Q: The target is the nascent polypeptide-associated complex protein of Thermoplasma volcanium.

Target sequence: MIPGRMNSREMRRLMAQMGIKSTEMDDVKKVIFVGKEKDYVIENAQVTMIEAQGVKTFQVVGDFRETPKKQEGKKEETFPEDDIKLVMDQTGVAREKAIEALKAASGEPAQAILNLTQK

Starting binder sequence: SNPLYRGYFLPMQIPGTDLALGSYAYPKDGKKVQSKIIIYLLRREGDELIFVEVDDVKIKEKYKKLFKEQLKVFNKQVDEIENN

The predicted pose of the binder on its target:
């Protein structure tokens, strides 16, 4: 018997046998993209997570709405740009390292600089 | 109502990290706007899934091979979505 088109239950079972897991993320209401110049909000998002061999891929479909960048340009985990630049200038570390050091120093740039240069 | 940008965002999380690689595409003014492959910091806050663009040269260089592979995956996924 040559199998015809598989139904969705049979397809999910076959995918699971090949180690491919597909999960609808119904608990996600919004997907937010924070870009360099614009933010996007995807409302009423349909999010599917597909996992194969430990790799998670997401399919997000929905209504993309562009939003202007907020004033100050700040996001969560932000520190003042002057503080980040000060840490980078005084220690020579990359921006990512300066931000990490500021996090560890509770946002205090002098302490972050000391931590990065202390032996 | 009347959504202006019905589109899709197809990121892949980099295993063992809070980073993701992906691209988005949507129609605008009769043309498809498609981003390059971008690296994002992936965060979850309650019912929000958040992708923050990372613009760091060392991170981009570290994952350069995955950039090329992810572009192929994205184009294939777009083709499947548009022809399905």

All structures and changes in binding here are computed, not measured.

Does the binder's Tyr8Gly mutant gain or lose predicted affinity?

A: It loses predicted affinity, so the starting design remains the reference. Tyr8 only grazes target Val60, Val61 and Phe64, yet without it the backbone hydrogen bonds from binder Tyr5 and Gly7 to target Phe64 and Gly62 disappear. Consecutive glycines probably make this first strand too flexible to pair well.

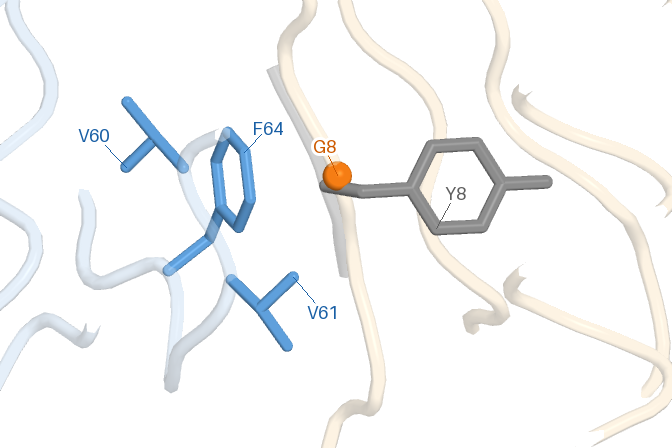
Tyr8Gly beside target Val60, Val61 and Phe64, with the old side chain gray, the new one orange and target residues blue. Only one of the repeated predictions is pictured each time, with dashes for its possible hydrogen bonds; the description keeps to bonds found in a majority of the models.

Q: With Tyr24Trp, is the binder expected to become less sticky toward the target?

A: No, it is predicted to be about equally sticky, and Tyr24 stays. Either ring on the second strand lies against target Phe33, Tyr40 and Phe64, so the larger one seems to add little.

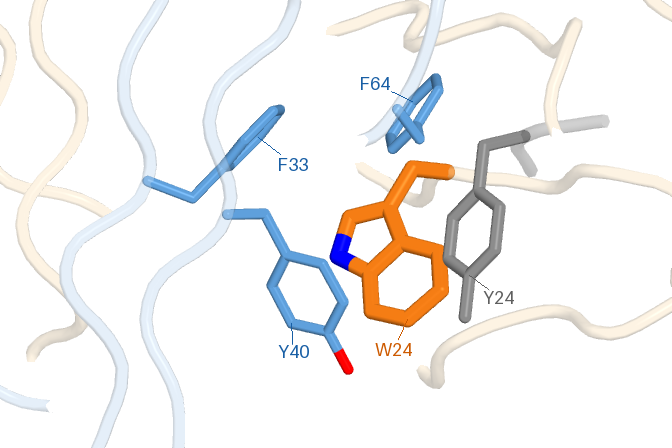
Tyr24Trp with target Phe33, Tyr40 and Phe64.

Q: Assume Pro3Lys and Val52Glu are introduced. Is binding predicted to drop?

A: No, it is predicted to rise, and this mutant becomes the reference. In the opening loop, Lys3 brushes target Phe64 and Arg65, where proline has no stable contact. On the fifth strand, Glu52 rests against target Val34 just as valine does. These contacts do not explain the gain.

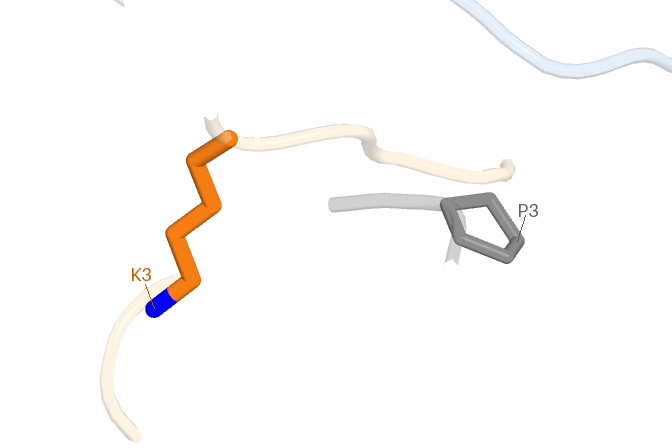
Pro3Lys, with the old binder laid onto the new pose and no target residue near enough to draw.

Q: What is the net effect of Leu4Arg, Arg6Lys, Ile50Lys and Glu53Leu?

A: A net loss in predicted binding, so none is kept. Arg4 gives up leucine's packing against target Asp63 and Phe64, gaining a salt bridge to target Glu43 but sitting near the like charge of target Arg65. Lys6 keeps the salt bridge to target Asp63, and Lys50 still meets target Ile32. Leu53 loses a hydrogen bond to the backbone of target Lys36. Repulsion and lost bonding may both contribute.

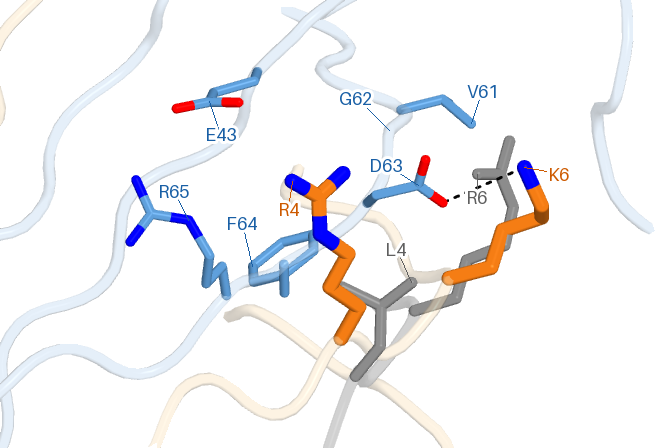
Leu4Arg and Arg6Lys with target Glu43, Asp63, Phe64 and Arg65.

Q: True or false: Lys3Pro, Pro11Ala, Thr17Ser and Val54Ile together strengthen predicted binding.

A: True, predicted binding improves slightly, making this the reference. On the first strand, Ala11 keeps the backbone hydrogen bond to target Phe58 but loses proline's packing against target Phe33 and Phe58. Binder position 3 stays peripheral, and loop positions 17 and 54 have no lasting contact before or after. Alanine may suit a strand better than proline, but its share is not isolated.

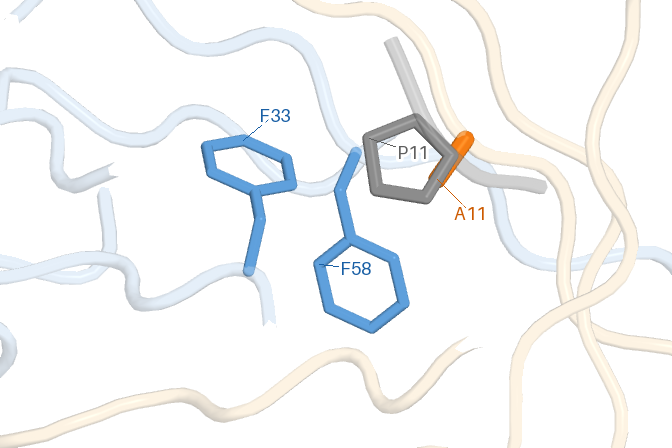
Pro11Ala with target Phe33 and Phe58.

Q: If Phe9Tyr is the only difference from the reference, does binding remain the same?

A: No, it is predicted to decrease, so Phe9 stays. Both residues contact target Phe33 and Val60 and pair with the latter's backbone. The added hydroxyl is probably costly to bury among these nonpolar side chains.

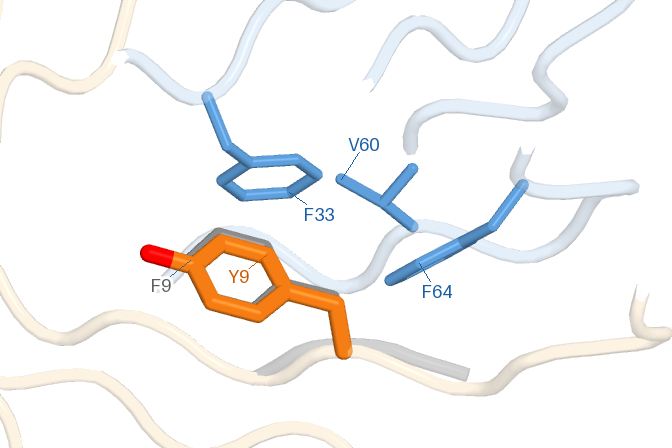
Phe9Tyr with target Phe33, Val60 and Phe64, the old binder laid onto the new pose.

Q: Does the Asp55Trp mutant gain or lose affinity?

A: It gains predicted affinity and becomes the reference. In the loop after the fifth strand, Asp55 forms a salt bridge with target Lys36, whereas tryptophan lies against target Lys36 and Lys97. A broad ring along the lysines' hydrocarbon stems may be worth more than a charge pair competing with water.

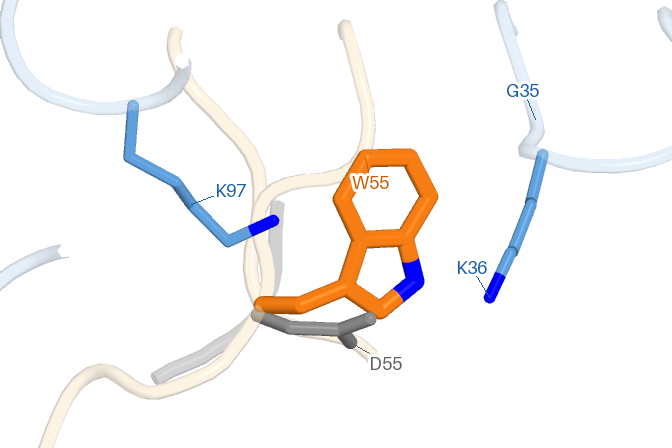
Asp55Trp with target Gly35, Lys36 and Lys97, the old binder laid onto the new pose.

Q: With Gly7Ala and Trp55Asp, does the binder become less sticky?

A: Yes, it is predicted to be less sticky, and the reference stands. Ala7 retains glycine's backbone hydrogen bond to target Gly62 and adds contact with target Ile42 and Phe64. Asp55 trades the ring's packing for the old salt bridge to target Lys36. That reverses a favorable substitution and could explain the loss, leaving alanine's effect uncertain.

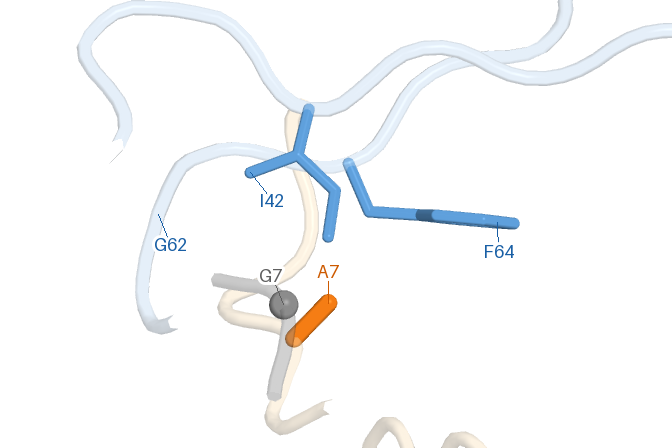
Gly7Ala with target Ile42, Gly62 and Phe64.

Q: Assume Gly7His is introduced alone. Is binding predicted to drop?

A: Yes, it is predicted to drop, so Gly7 stays. The backbone bond to target Gly62 survives, but the binder shifts and its Tyr5 loses both backbone pairing and packing with target Phe64. There seems to be little room for a ring here.

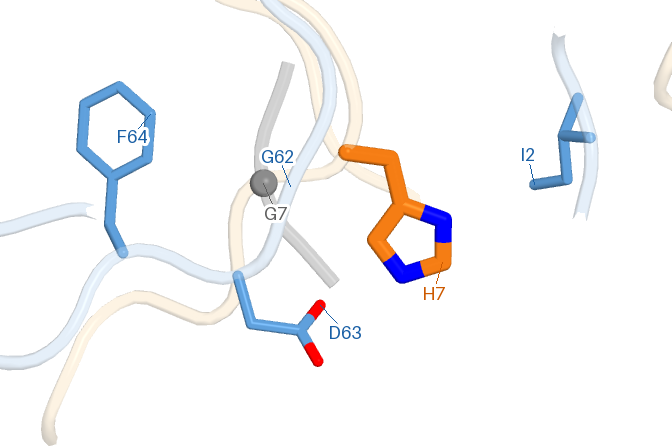
Gly7His with target Ile2, Gly62, Asp63 and Phe64.

Q: What is the net effect of Tyr8Trp, Leu19Phe, Leu41His and Ile81His?

A: A net loss in computed binding, and all are dropped. Trp8 meets target Val61 as tyrosine does. Binder position 19 moves from target Asn115 to Glu81, and position 41, previously in faint contact, hydrogen-bonds to target Arg95. In the binder's helix, His81 loses isoleucine's contact with target Ile2 and Arg5. That lost packing may matter, though the causes cannot be separated.

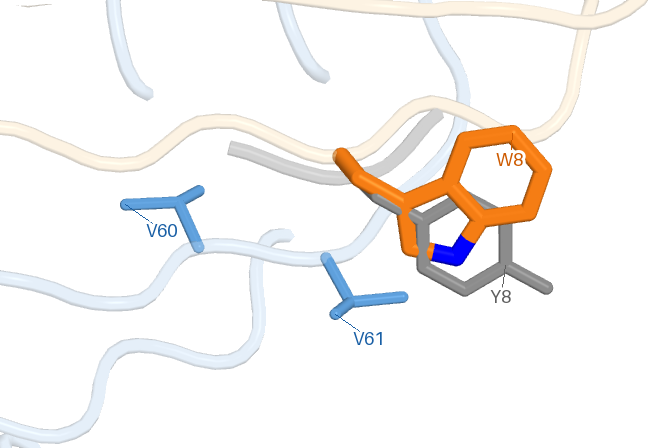
Tyr8Trp with target Val60 and Val61.

Q: True or false: Asn2Glu, Tyr5Phe, Glu52Phe and Asp56Leu strengthen binding.

A: False; predicted binding is essentially unchanged, and the reference stays. Glu2 loses asparagine's hydrogen bond to the backbone of target Glu66, while Phe5 holds target Phe64 as tyrosine does. Phe52 reaches target Leu86 and Ala110 as well as Val34, and Leu56 meets target Leu114 where aspartate only skims Val93. The pose shifts, and gains and losses may cancel.

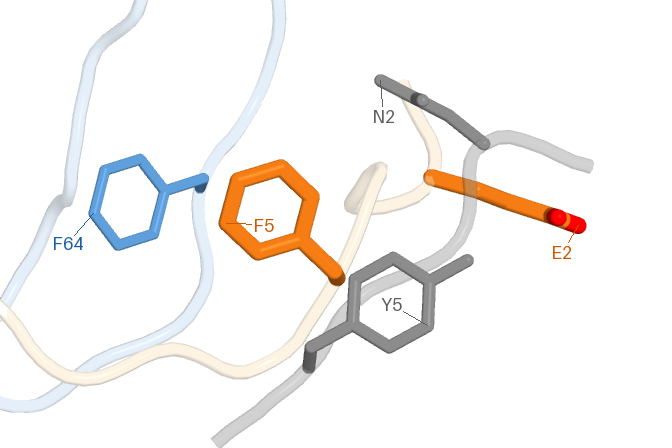
Tyr5Phe and Asn2Glu with target Phe64, the old binder laid onto the new pose.

Q: If Gly7Tyr and Ser17Thr are the only differences, does binding remain the same?

A: No, it is predicted to decrease, so neither is kept. Tyr7 preserves the backbone bond to target Gly62 and adds contact with target Phe33, Ile42 and Phe64, but binder Tyr24 loses its hold on that same Phe64. Thr17 engages target Gln118 more than serine does. Bulk at position 7 may again disturb neighboring contacts.

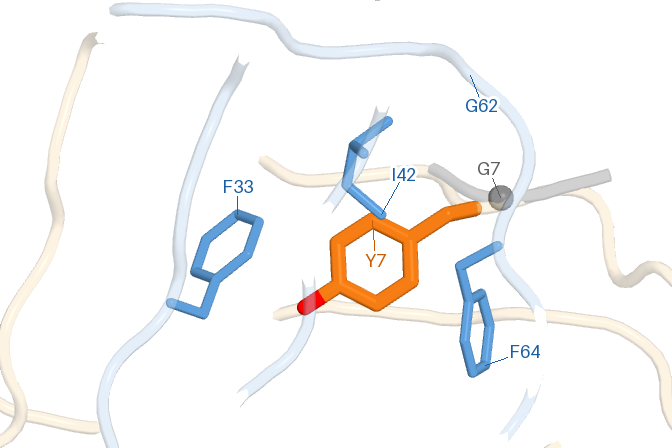
Gly7Tyr with target Phe33, Ile42, Gly62 and Phe64.

Q: Does Pro3Lys on its own gain or lose affinity?

A: Neither; predicted affinity is about the same, and Pro3 stays. Both residues merely brush target Phe64 and Arg65. This hints that Val52Glu supplies the earlier joint gain, although the surrounding sequence now differs.

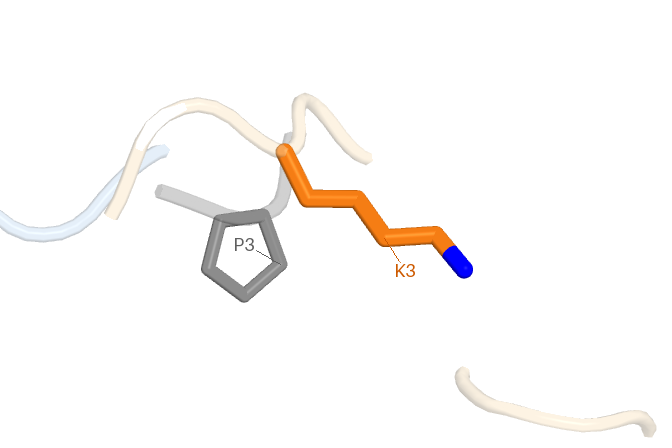
Pro3Lys, with no target residue close enough to show.

Q: With Pro3Trp, does the binder become less sticky?

A: No, it is predicted to be about as sticky, so the reference holds. Like proline, tryptophan only skims target Phe64 and Arg65, with a light touch on Glu66 too. This loop position appears to lie at the interface's rim.

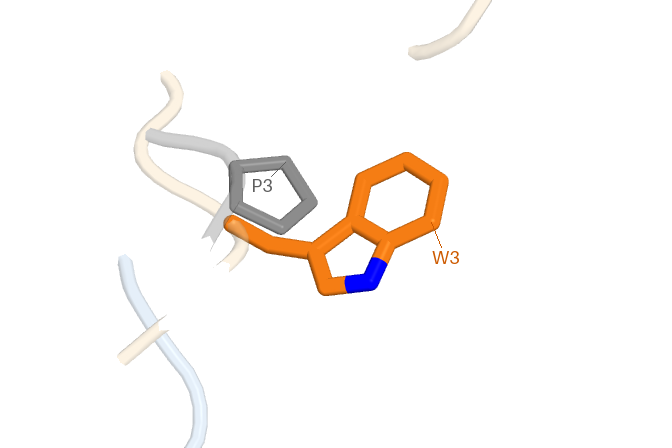
Pro3Trp, with no target residue near enough to appear.

Q: Assume Phe9Tyr, Ile14Tyr, Trp55Tyr and Gln77Leu are introduced. Is binding predicted to drop?

A: Yes, it is predicted to drop sharply, and none is kept. Binder position 9 switches backbone partner from target Val60 to Phe58, and Tyr14 loses isoleucine's contact with target Gln118. Tyr55 meets target Gly35 and Lys36 but not Lys97, while position 77 leaves target Met1 and Ile2 for Met18. The pose shifts, breaking the backbone bonds from binder Tyr5 and Gly7 to target Phe64 and Gly62, which suggests the strand slips out of register. Phe9Tyr, unfavorable alone, probably contributes.

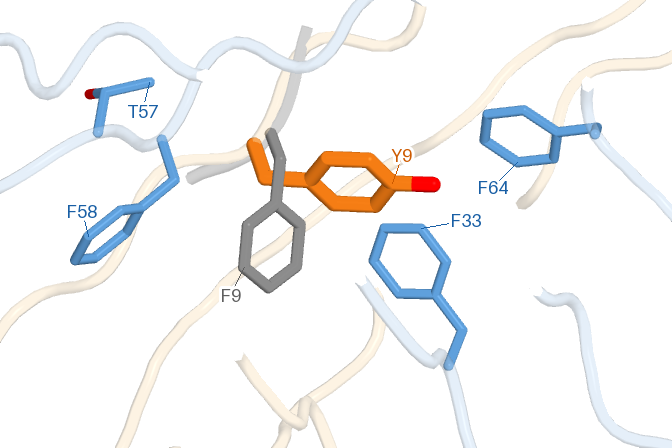
Phe9Tyr with target Phe33, Thr57, Phe58 and Phe64, the old binder laid onto the new pose.

Q: Which design is best overall?

A: The one carrying Pro11Ala, Thr17Ser, Val52Glu, Val54Ile and Asp55Trp. It is predicted to bind far better than the start, and its interface is modelled with confidence.

Final sequence: SNPLYRGYFLAMQIPGSDLALGSYAYPKDGKKVQSKIIIYLLRREGDELIFEEIWDVKIKEKYKKLFKEQLKVFNKQVDEIENN

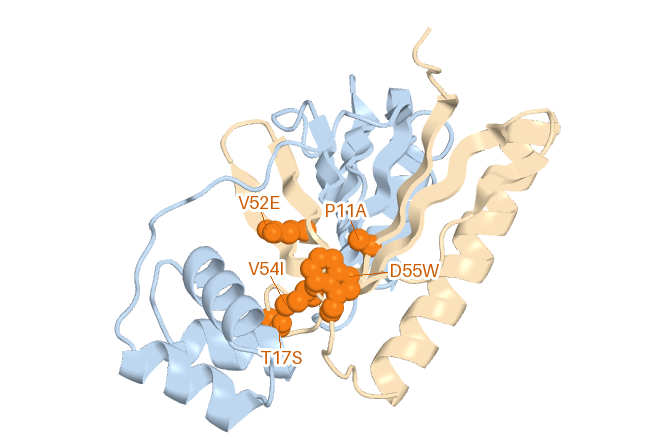
The final complex, with the target pale blue, the binder pale orange and side chains that differ from the start as orange spheres.

Q: What does this target want from a binder?

A: The predictions favor backbone pairing along two target strands. Binder Tyr5, Gly7, Phe9, Ala11 and Gln13 pair with the target's Lys56 to Phe64 stretch, and binder Asp47, Leu49, Phe51 and Glu53 with its Lys29 to Val34 stretch.

On the binder, they favor tiny glycine at 7, a strand-forming residue such as tyrosine at 8, and a nonpolar ring at 9 against target Phe33 and Val60. They also favor tryptophan at 55 against target Lys36 and Lys97, with less certain support for glutamate at 52 and a hydrophobic residue at 81. Position 3 tolerates varied side chains, and 24 accepts tyrosine or tryptophan.

They disfavor bulk at 7, glycine at 8, a hydroxyl on the ring at 9 and, more tentatively, positive charge at 4 beside target Arg65.